User: What surface of the target does this nanobody cover? The target is a CopY family transcriptional regulator from Streptomycetaceae.

Target sequence: MADTDNERRPSGELEASVLAALWAAGAPQTAAQIRTSIPQPLARTTVATLLARLYEKGAIDRSPAGRGFAYHPVEDAHGLTARRMHRELDQDADRGLVLARFVEGLNSQDEAELRRLLEDDTL

Starting nanobody: QVQLVETGGGLVQAGGSLRLSCAASGRTSGILDMAWFRQAPGTEREFVALIEGDGITLYADSVKGRFVISRDNDKNMAYLQMNSLKSEDTAIYYCGADDGSQDDDLPLRGLFNYWGQGTQVTVSS

Structure prediction before any mutation:
Amino acid sequence: MADTDNERRPSGELEASVLAALWAAGAPQTAAQIRTSIPQPLARTTVATLLARLYEKGAIDRSPAGRGFAYHPVEDAHGLTARRMHRELDQDADRGLVLARFVEGLNSQDEAELRRLLEDDTL
Amino acid sequence: QVQLVETGGGLVQAGGSLRLSCAASGRTSGILDMAWFRQAPGTEREFVALIEGDGITLYADSVKGRFVISRDNDKNMAYLQMNSLKSEDTAIYYCGADDGSQDDDLPLRGLFNYWGQGTQVTVSS
Repeated sequence: MADTDNERRPSGELEASVLAALWAAGAPQTAAQIRTSIPQPLARTTVATLLARLYEKGAIDRSPAGRGFAYHPVEDAHGLTARRMHRELDQDADRGLVLARFVEGLNSQDEAELRRLLEDDTL
Repeated sequence: QVQLVETGGGLVQAGGSLRLSCAASGRTSGILDMAWFRQAPGTEREFVALIEGDGITLYADSVKGRFVISRDNDKNMAYLQMNSLKSEDTAIYYCGADDGSQDDDLPLRGLFNYWGQGTQVTVSS
């Protein structure tokens, strides 16, 4: 465990970690699920505080789940769909084969658009 | 089983400072985290600052850089040093304590199972 000096308060990094965990999950998560998925051993009150702050900022949204809430990032529908696709790719051990089969299934319009996007060096 | 008593509130001019104290008594060995919340008339109680037993702190954006939370675990005390006070800081300030007994999935306010009576802070211009 790193030195826990009180003057070293990386709250912005902690909020980023919570948000990253929500993005990686690709589905609504409870506070307990978020707490177990982040690398730092944060207190449950700290996780709840970070979630409350992100919610108040409009960066995440929530819905009832049990006695509390499940949270998800605020994003447009296209961004949410793209992340779900990325999660499906990440779940397969052979990413290259999945990509090959996905490309084989594209219609001609989507294939052309994907080719255009990949040839655009926008990284 | 735990009682919390806030002190240090009062009337102060804008730009001034106050130091709030929260004394815990009773079965204090189970206290994990302590926090300050505040409530202005016509609003819900809002988070101000949190301190974990190991000294990690978090602040609301509205007070960051102006307020400093601290604790003395040997004396079962938490403190809130409030500097550069503004009229919007006027509120009743409540101390909360968490002993780990509440459901992990409750929202922040629900995790704190002990509360003090509150102390009034009034900032005049």

Expert: It covers a helical stretch from the target's Arg44 to Arg53, plus nearby residues such as Thr30, Ala32 and Arg67. The binder's CDR2 lies against Thr46, while its CDR3 surrounds Arg44 and Thr45. Numbering runs sequentially along each chain, without an antibody scheme. All structures and binding changes here are predictions, not measurements.

User: Is the binder's Leu111Gln mutant worth pursuing for binding?

Expert: No, it is predicted to bind far worse. Leu111, in CDR3, rests against the target's Arg44 and Thr45. With glutamine there is no reliable pose to inspect, but a polar amide probably suits this sheltered spot poorly.

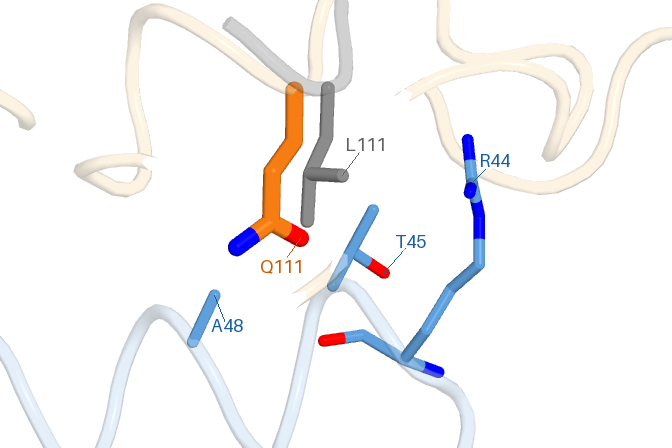
Leu111Gln, overlaid on the earlier pose by Arg44, Thr45 and Ala48, with the old side chain gray, the new one orange and target residues blue. The close-ups each come from a single predicted structure, whose polar contacts are dashed; a bond that most other predictions lack is treated as absent in the text.

User: Asp98Tyr: good idea or bad idea?

Expert: Neither, really. Predicted binding holds steady. Asp98 in CDR3 forms a salt bridge with the target's Arg44 and touches Thr45. Tyrosine lies against both and hydrogen-bonds to Arg44, perhaps offsetting the lost charge pair. Nearby, the binder's Gln102 loses its backbone bond to Arg44. Asp98 stays.

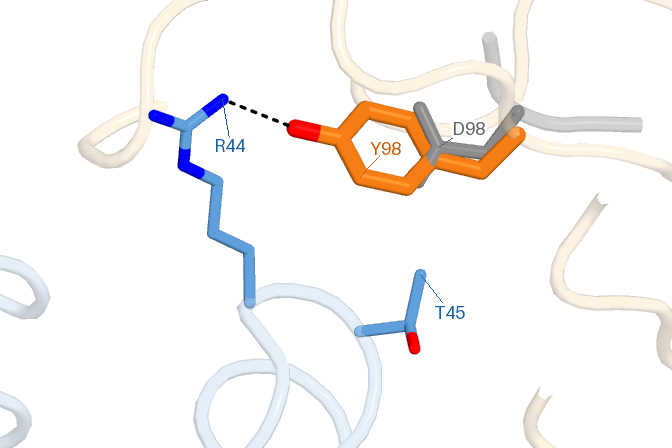
Asp98Tyr beside the target's Arg44 and Thr45.

User: Would Tyr59Leu make a stronger or a weaker candidate?

Expert: Neither; the predictions look equivalent. This CDR2 residue bonds to the target's Arg53 through its backbone, which leucine does too. An added contact with the target's Arg8 brings no evident benefit, so tyrosine remains.

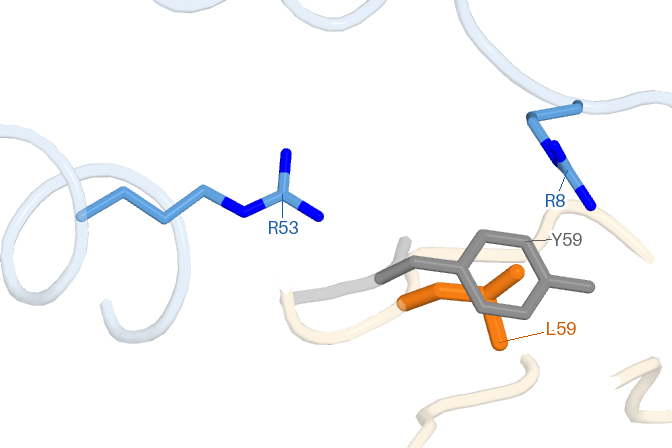
Tyr59Leu with the target's Arg8 and Arg53.

User: What happens to affinity when Phe112Glu is introduced?

Expert: Predicted affinity falls sharply. Phe112 in CDR3 sits against the target's Thr45, and the mutant cannot be placed with confidence. A carboxylate is costly to shield from water, which may explain why it suits this position so poorly.

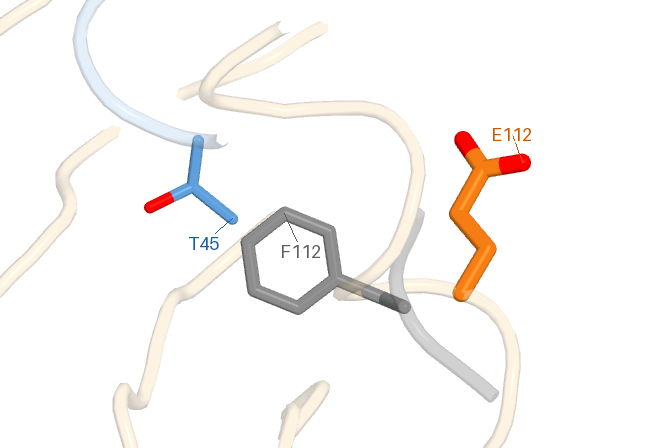
Phe112Glu, overlaid on the earlier pose near the target's Thr45.

User: Is Asp105Phe worth pursuing?

Expert: No, it is expected to bind worse. Asp105 in CDR3 touches the target's Thr30 and hydrogen-bonds to the backbone of Ala32. The mutant's pose is uncertain, but a phenyl ring cannot supply that bond.

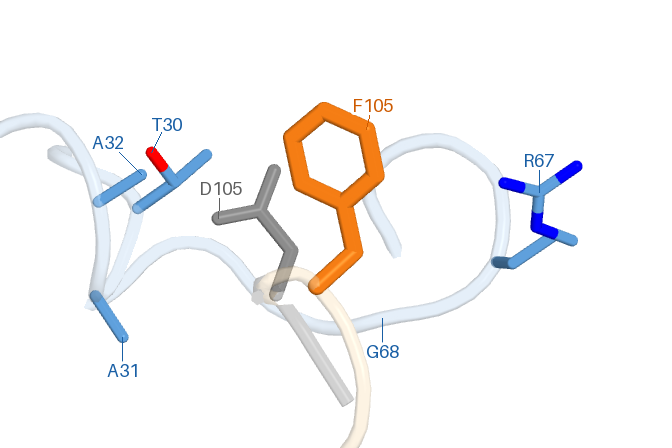
Asp105Phe among the target's Thr30, Ala31, Ala32, Arg67 and Gly68.

User: Is Pro107Gly a good idea or a bad one?

Expert: Neither; modelled binding is about the same. Pro107 in CDR3 leans on the target's Phe69, which glycine only grazes. Elsewhere, the binder's Glu52 gains a salt bridge with the target's Arg9, and the binder's Thr57 bonds to the backbone of the target's Glu7. These may compensate, or the proline contact may matter little. The swap is not kept.

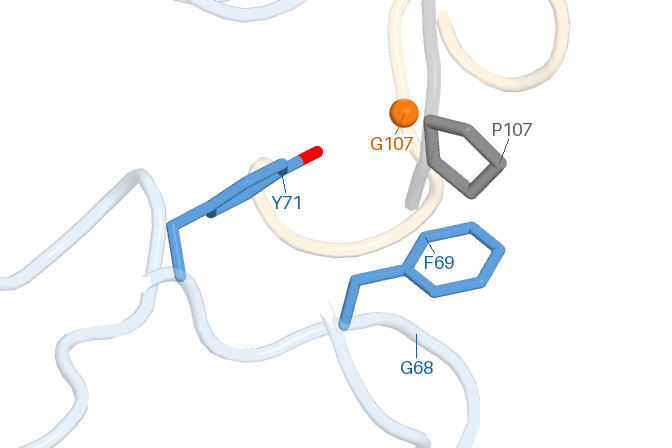
Pro107Gly near the target's Gly68, Phe69 and Tyr71.

User: Would Asp103Glu be stronger or weaker?

Expert: It seems equivalent in the predictions. Asp103 in CDR3 hardly reaches the target's Arg44 and Arg67, whereas the longer glutamate forms a salt bridge with Arg67. Water may compete for that pairing, leaving little net gain. The starting nanobody remains the best design so far.

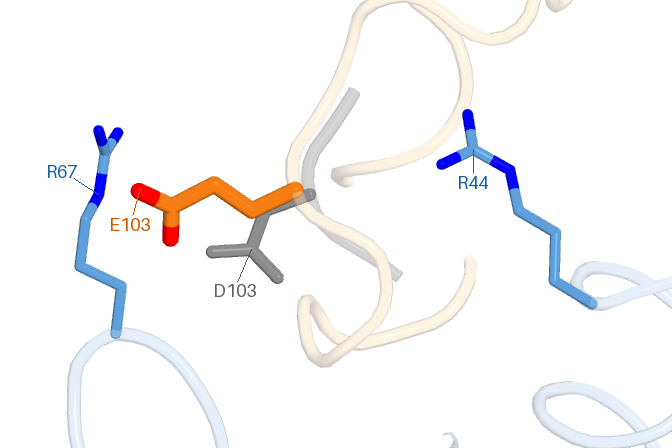
Asp103Glu with the target's Arg44 and Arg67.

User: What does Asp105Pro do to affinity?

Expert: Computed affinity falls, and no dependable pose emerges. Proline cannot reproduce aspartate's side-chain bond to the target's Ala32 backbone, and its ring may also constrain the loop.

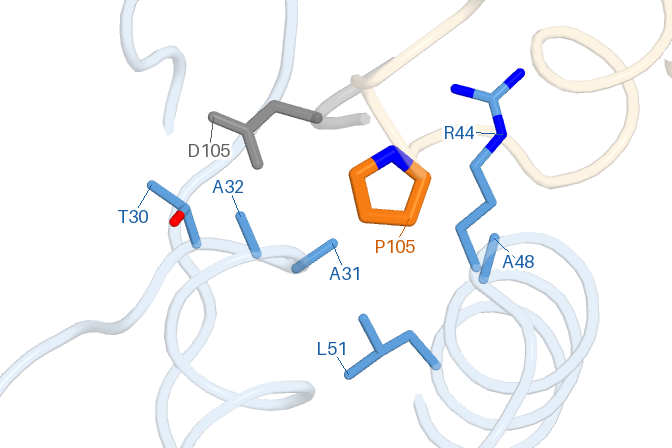
Asp105Pro, overlaid on the earlier pose with the target's Thr30, Ala31, Ala32, Arg44, Ala48 and Leu51.

User: Is Tyr59Gln worth pursuing?

Expert: Not for binding, which is predicted to be essentially unchanged. The backbone bond to the target's Arg53 persists. Aromatic, aliphatic and polar residues all fare alike here, suggesting that the side chain contributes little. Tyr59 stays.

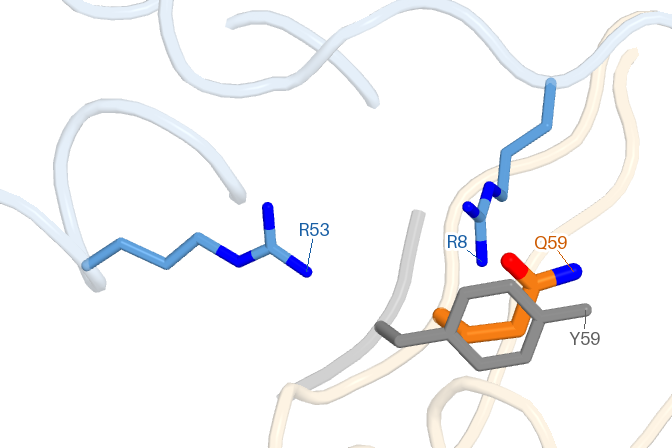
Tyr59Gln with the target's Arg8 and Arg53.

User: Gln102Thr: good idea or bad idea?

Expert: Good idea, as predicted affinity rises. Gln102 in CDR3 bonds to the target's Arg44 only through its backbone. Threonine keeps that bond and adds one from its side chain, probably because its hydroxyl sits close to the backbone, within reach of the arginine. This mutant becomes the best design so far.

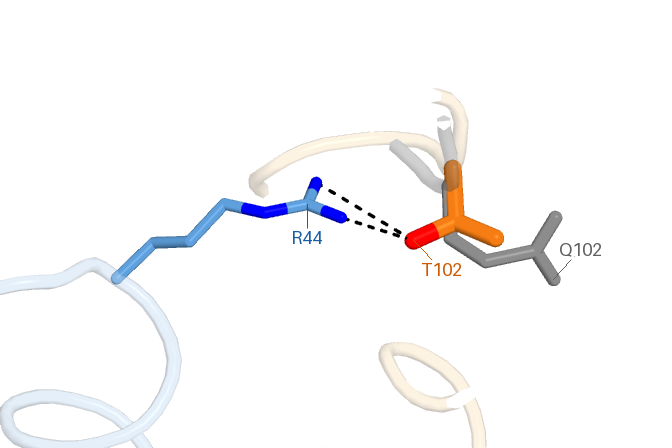
Gln102Thr beside the target's Arg44.

User: On that design, would Leu111Val be stronger or weaker?

Expert: Weaker, the prediction suggests. Valine still touches the target's Arg44 and Thr45, but being shorter, it may fill the space less well. The binder's Leu108 also loses contact with Thr45, although that happens without penalty in Asp98Tyr and Pro107Gly. Leu111 stays.

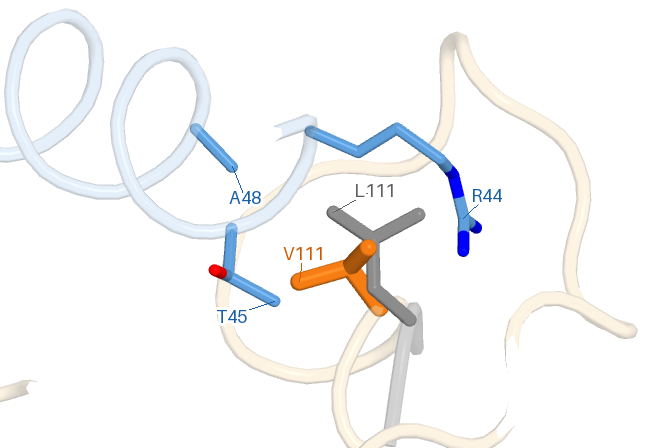
Leu111Val by the target's Arg44, Thr45 and Ala48.

User: What happens to affinity with Phe112Leu?

Expert: Modelled affinity rises. Leucine only brushes the target's Thr45, where phenylalanine rests against it. The binder's Asp105 gains a hydrogen bond to the target's Thr30, while its Leu108 loses contact with Ala48 and Thr49. These contacts don't clearly explain the gain, though a smaller nonpolar residue may let CDR3 settle better. The swap joins Gln102Thr in the best design so far.

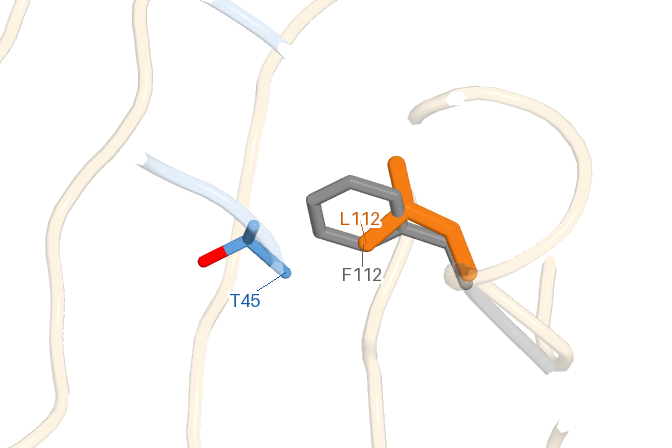
Phe112Leu near the target's Thr45.

User: Is Glu52Asp worth pursuing?

Expert: Yes, it is predicted to bind better. In the best design so far, Glu52 in CDR2 touches the target's Ala43 and hydrogen-bonds to its backbone and to Thr46. Aspartate keeps the Ala43 contact and the Thr46 bond but gives up the backbone bond. The contacts alone don't account for the improvement; perhaps the shorter chain loses less freedom on binding. This swap is carried forward too.

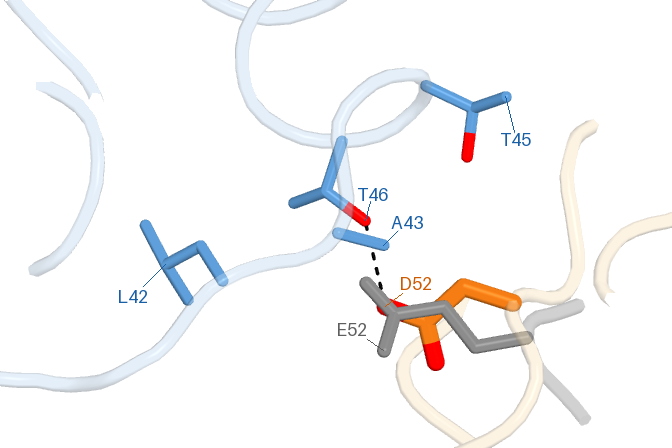
Glu52Asp with the target's Leu42, Ala43, Thr45 and Thr46.

User: Leu111Asn: good idea or bad idea?

Expert: Bad idea; predicted binding drops steeply. Leucine's fit against the target's Arg44 and Thr45 gives way to an unresolved pose. Asparagine is near leucine in size but polar, so together with glutamine and valine it suggests that this position needs both nonpolar character and enough reach.

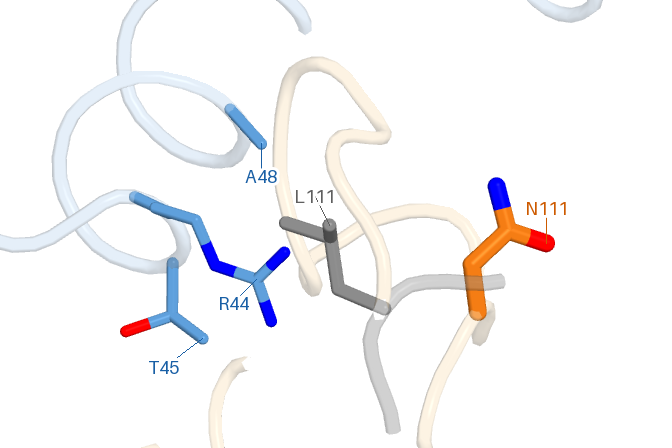
Leu111Asn, overlaid on the earlier pose by the target's Arg44, Thr45 and Ala48.

User: Would Asp105Trp be stronger or weaker?

Expert: Weaker, by prediction. Tryptophan lies against the target's Thr30 and Ala65 but loses aspartate's hydrogen bonds to Thr30 and the Ala32 backbone. As with phenylalanine and proline, nonpolar surface seems a poor substitute for that polar anchor. Asp105 stays.

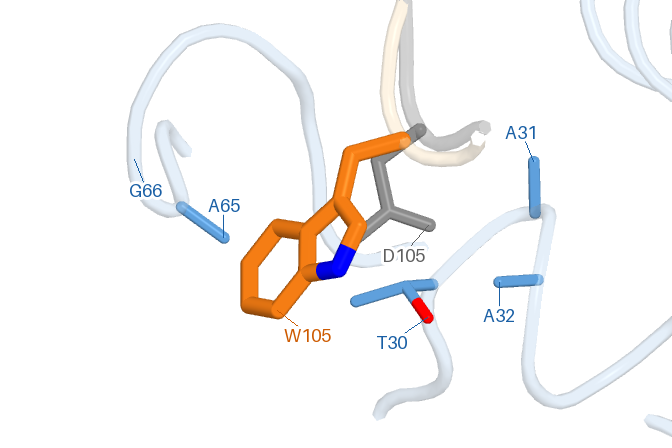
Asp105Trp among the target's Thr30, Ala31, Ala32, Ala65 and Gly66.

User: Which design comes out best overall?

Expert: The one combining Glu52Asp, Gln102Thr and Phe112Leu. It is predicted to bind far better than the starting nanobody, with moderate confidence in its modelled interface.

Final sequence: QVQLVETGGGLVQAGGSLRLSCAASGRTSGILDMAWFRQAPGTEREFVALIDGDGITLYADSVKGRFVISRDNDKNMAYLQMNSLKSEDTAIYYCGADDGSTDDDLPLRGLLNYWGQGTQVTVSS

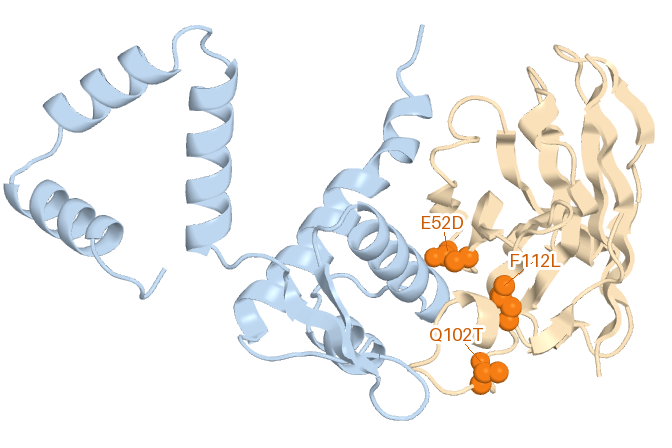
The final complex, with the target pale blue, the binder pale orange and the changed side chains as orange spheres.

User: So what does this target want from a binder?

Expert: The predictions favor a close fit around the target's Arg44 and Thr45, with leucine at binder position 111 and a modest nonpolar side chain at 112. Around that core they favor short polar residues: Thr102 for the target's Arg44, Asp52 for Thr46, and Asp105 for Thr30 and the Ala32 backbone. The binder's Asp33, Leu50, Leu58, Asp61 and Asp104 also make contacts, but their importance is untested.

Binder positions 59, 98, 103 and 107 tolerate the swaps tried, and an extra contact there need not improve predicted binding. The changes to avoid are a polar or shorter side chain at 111, an acidic one at 112, and an aromatic residue or proline at 105.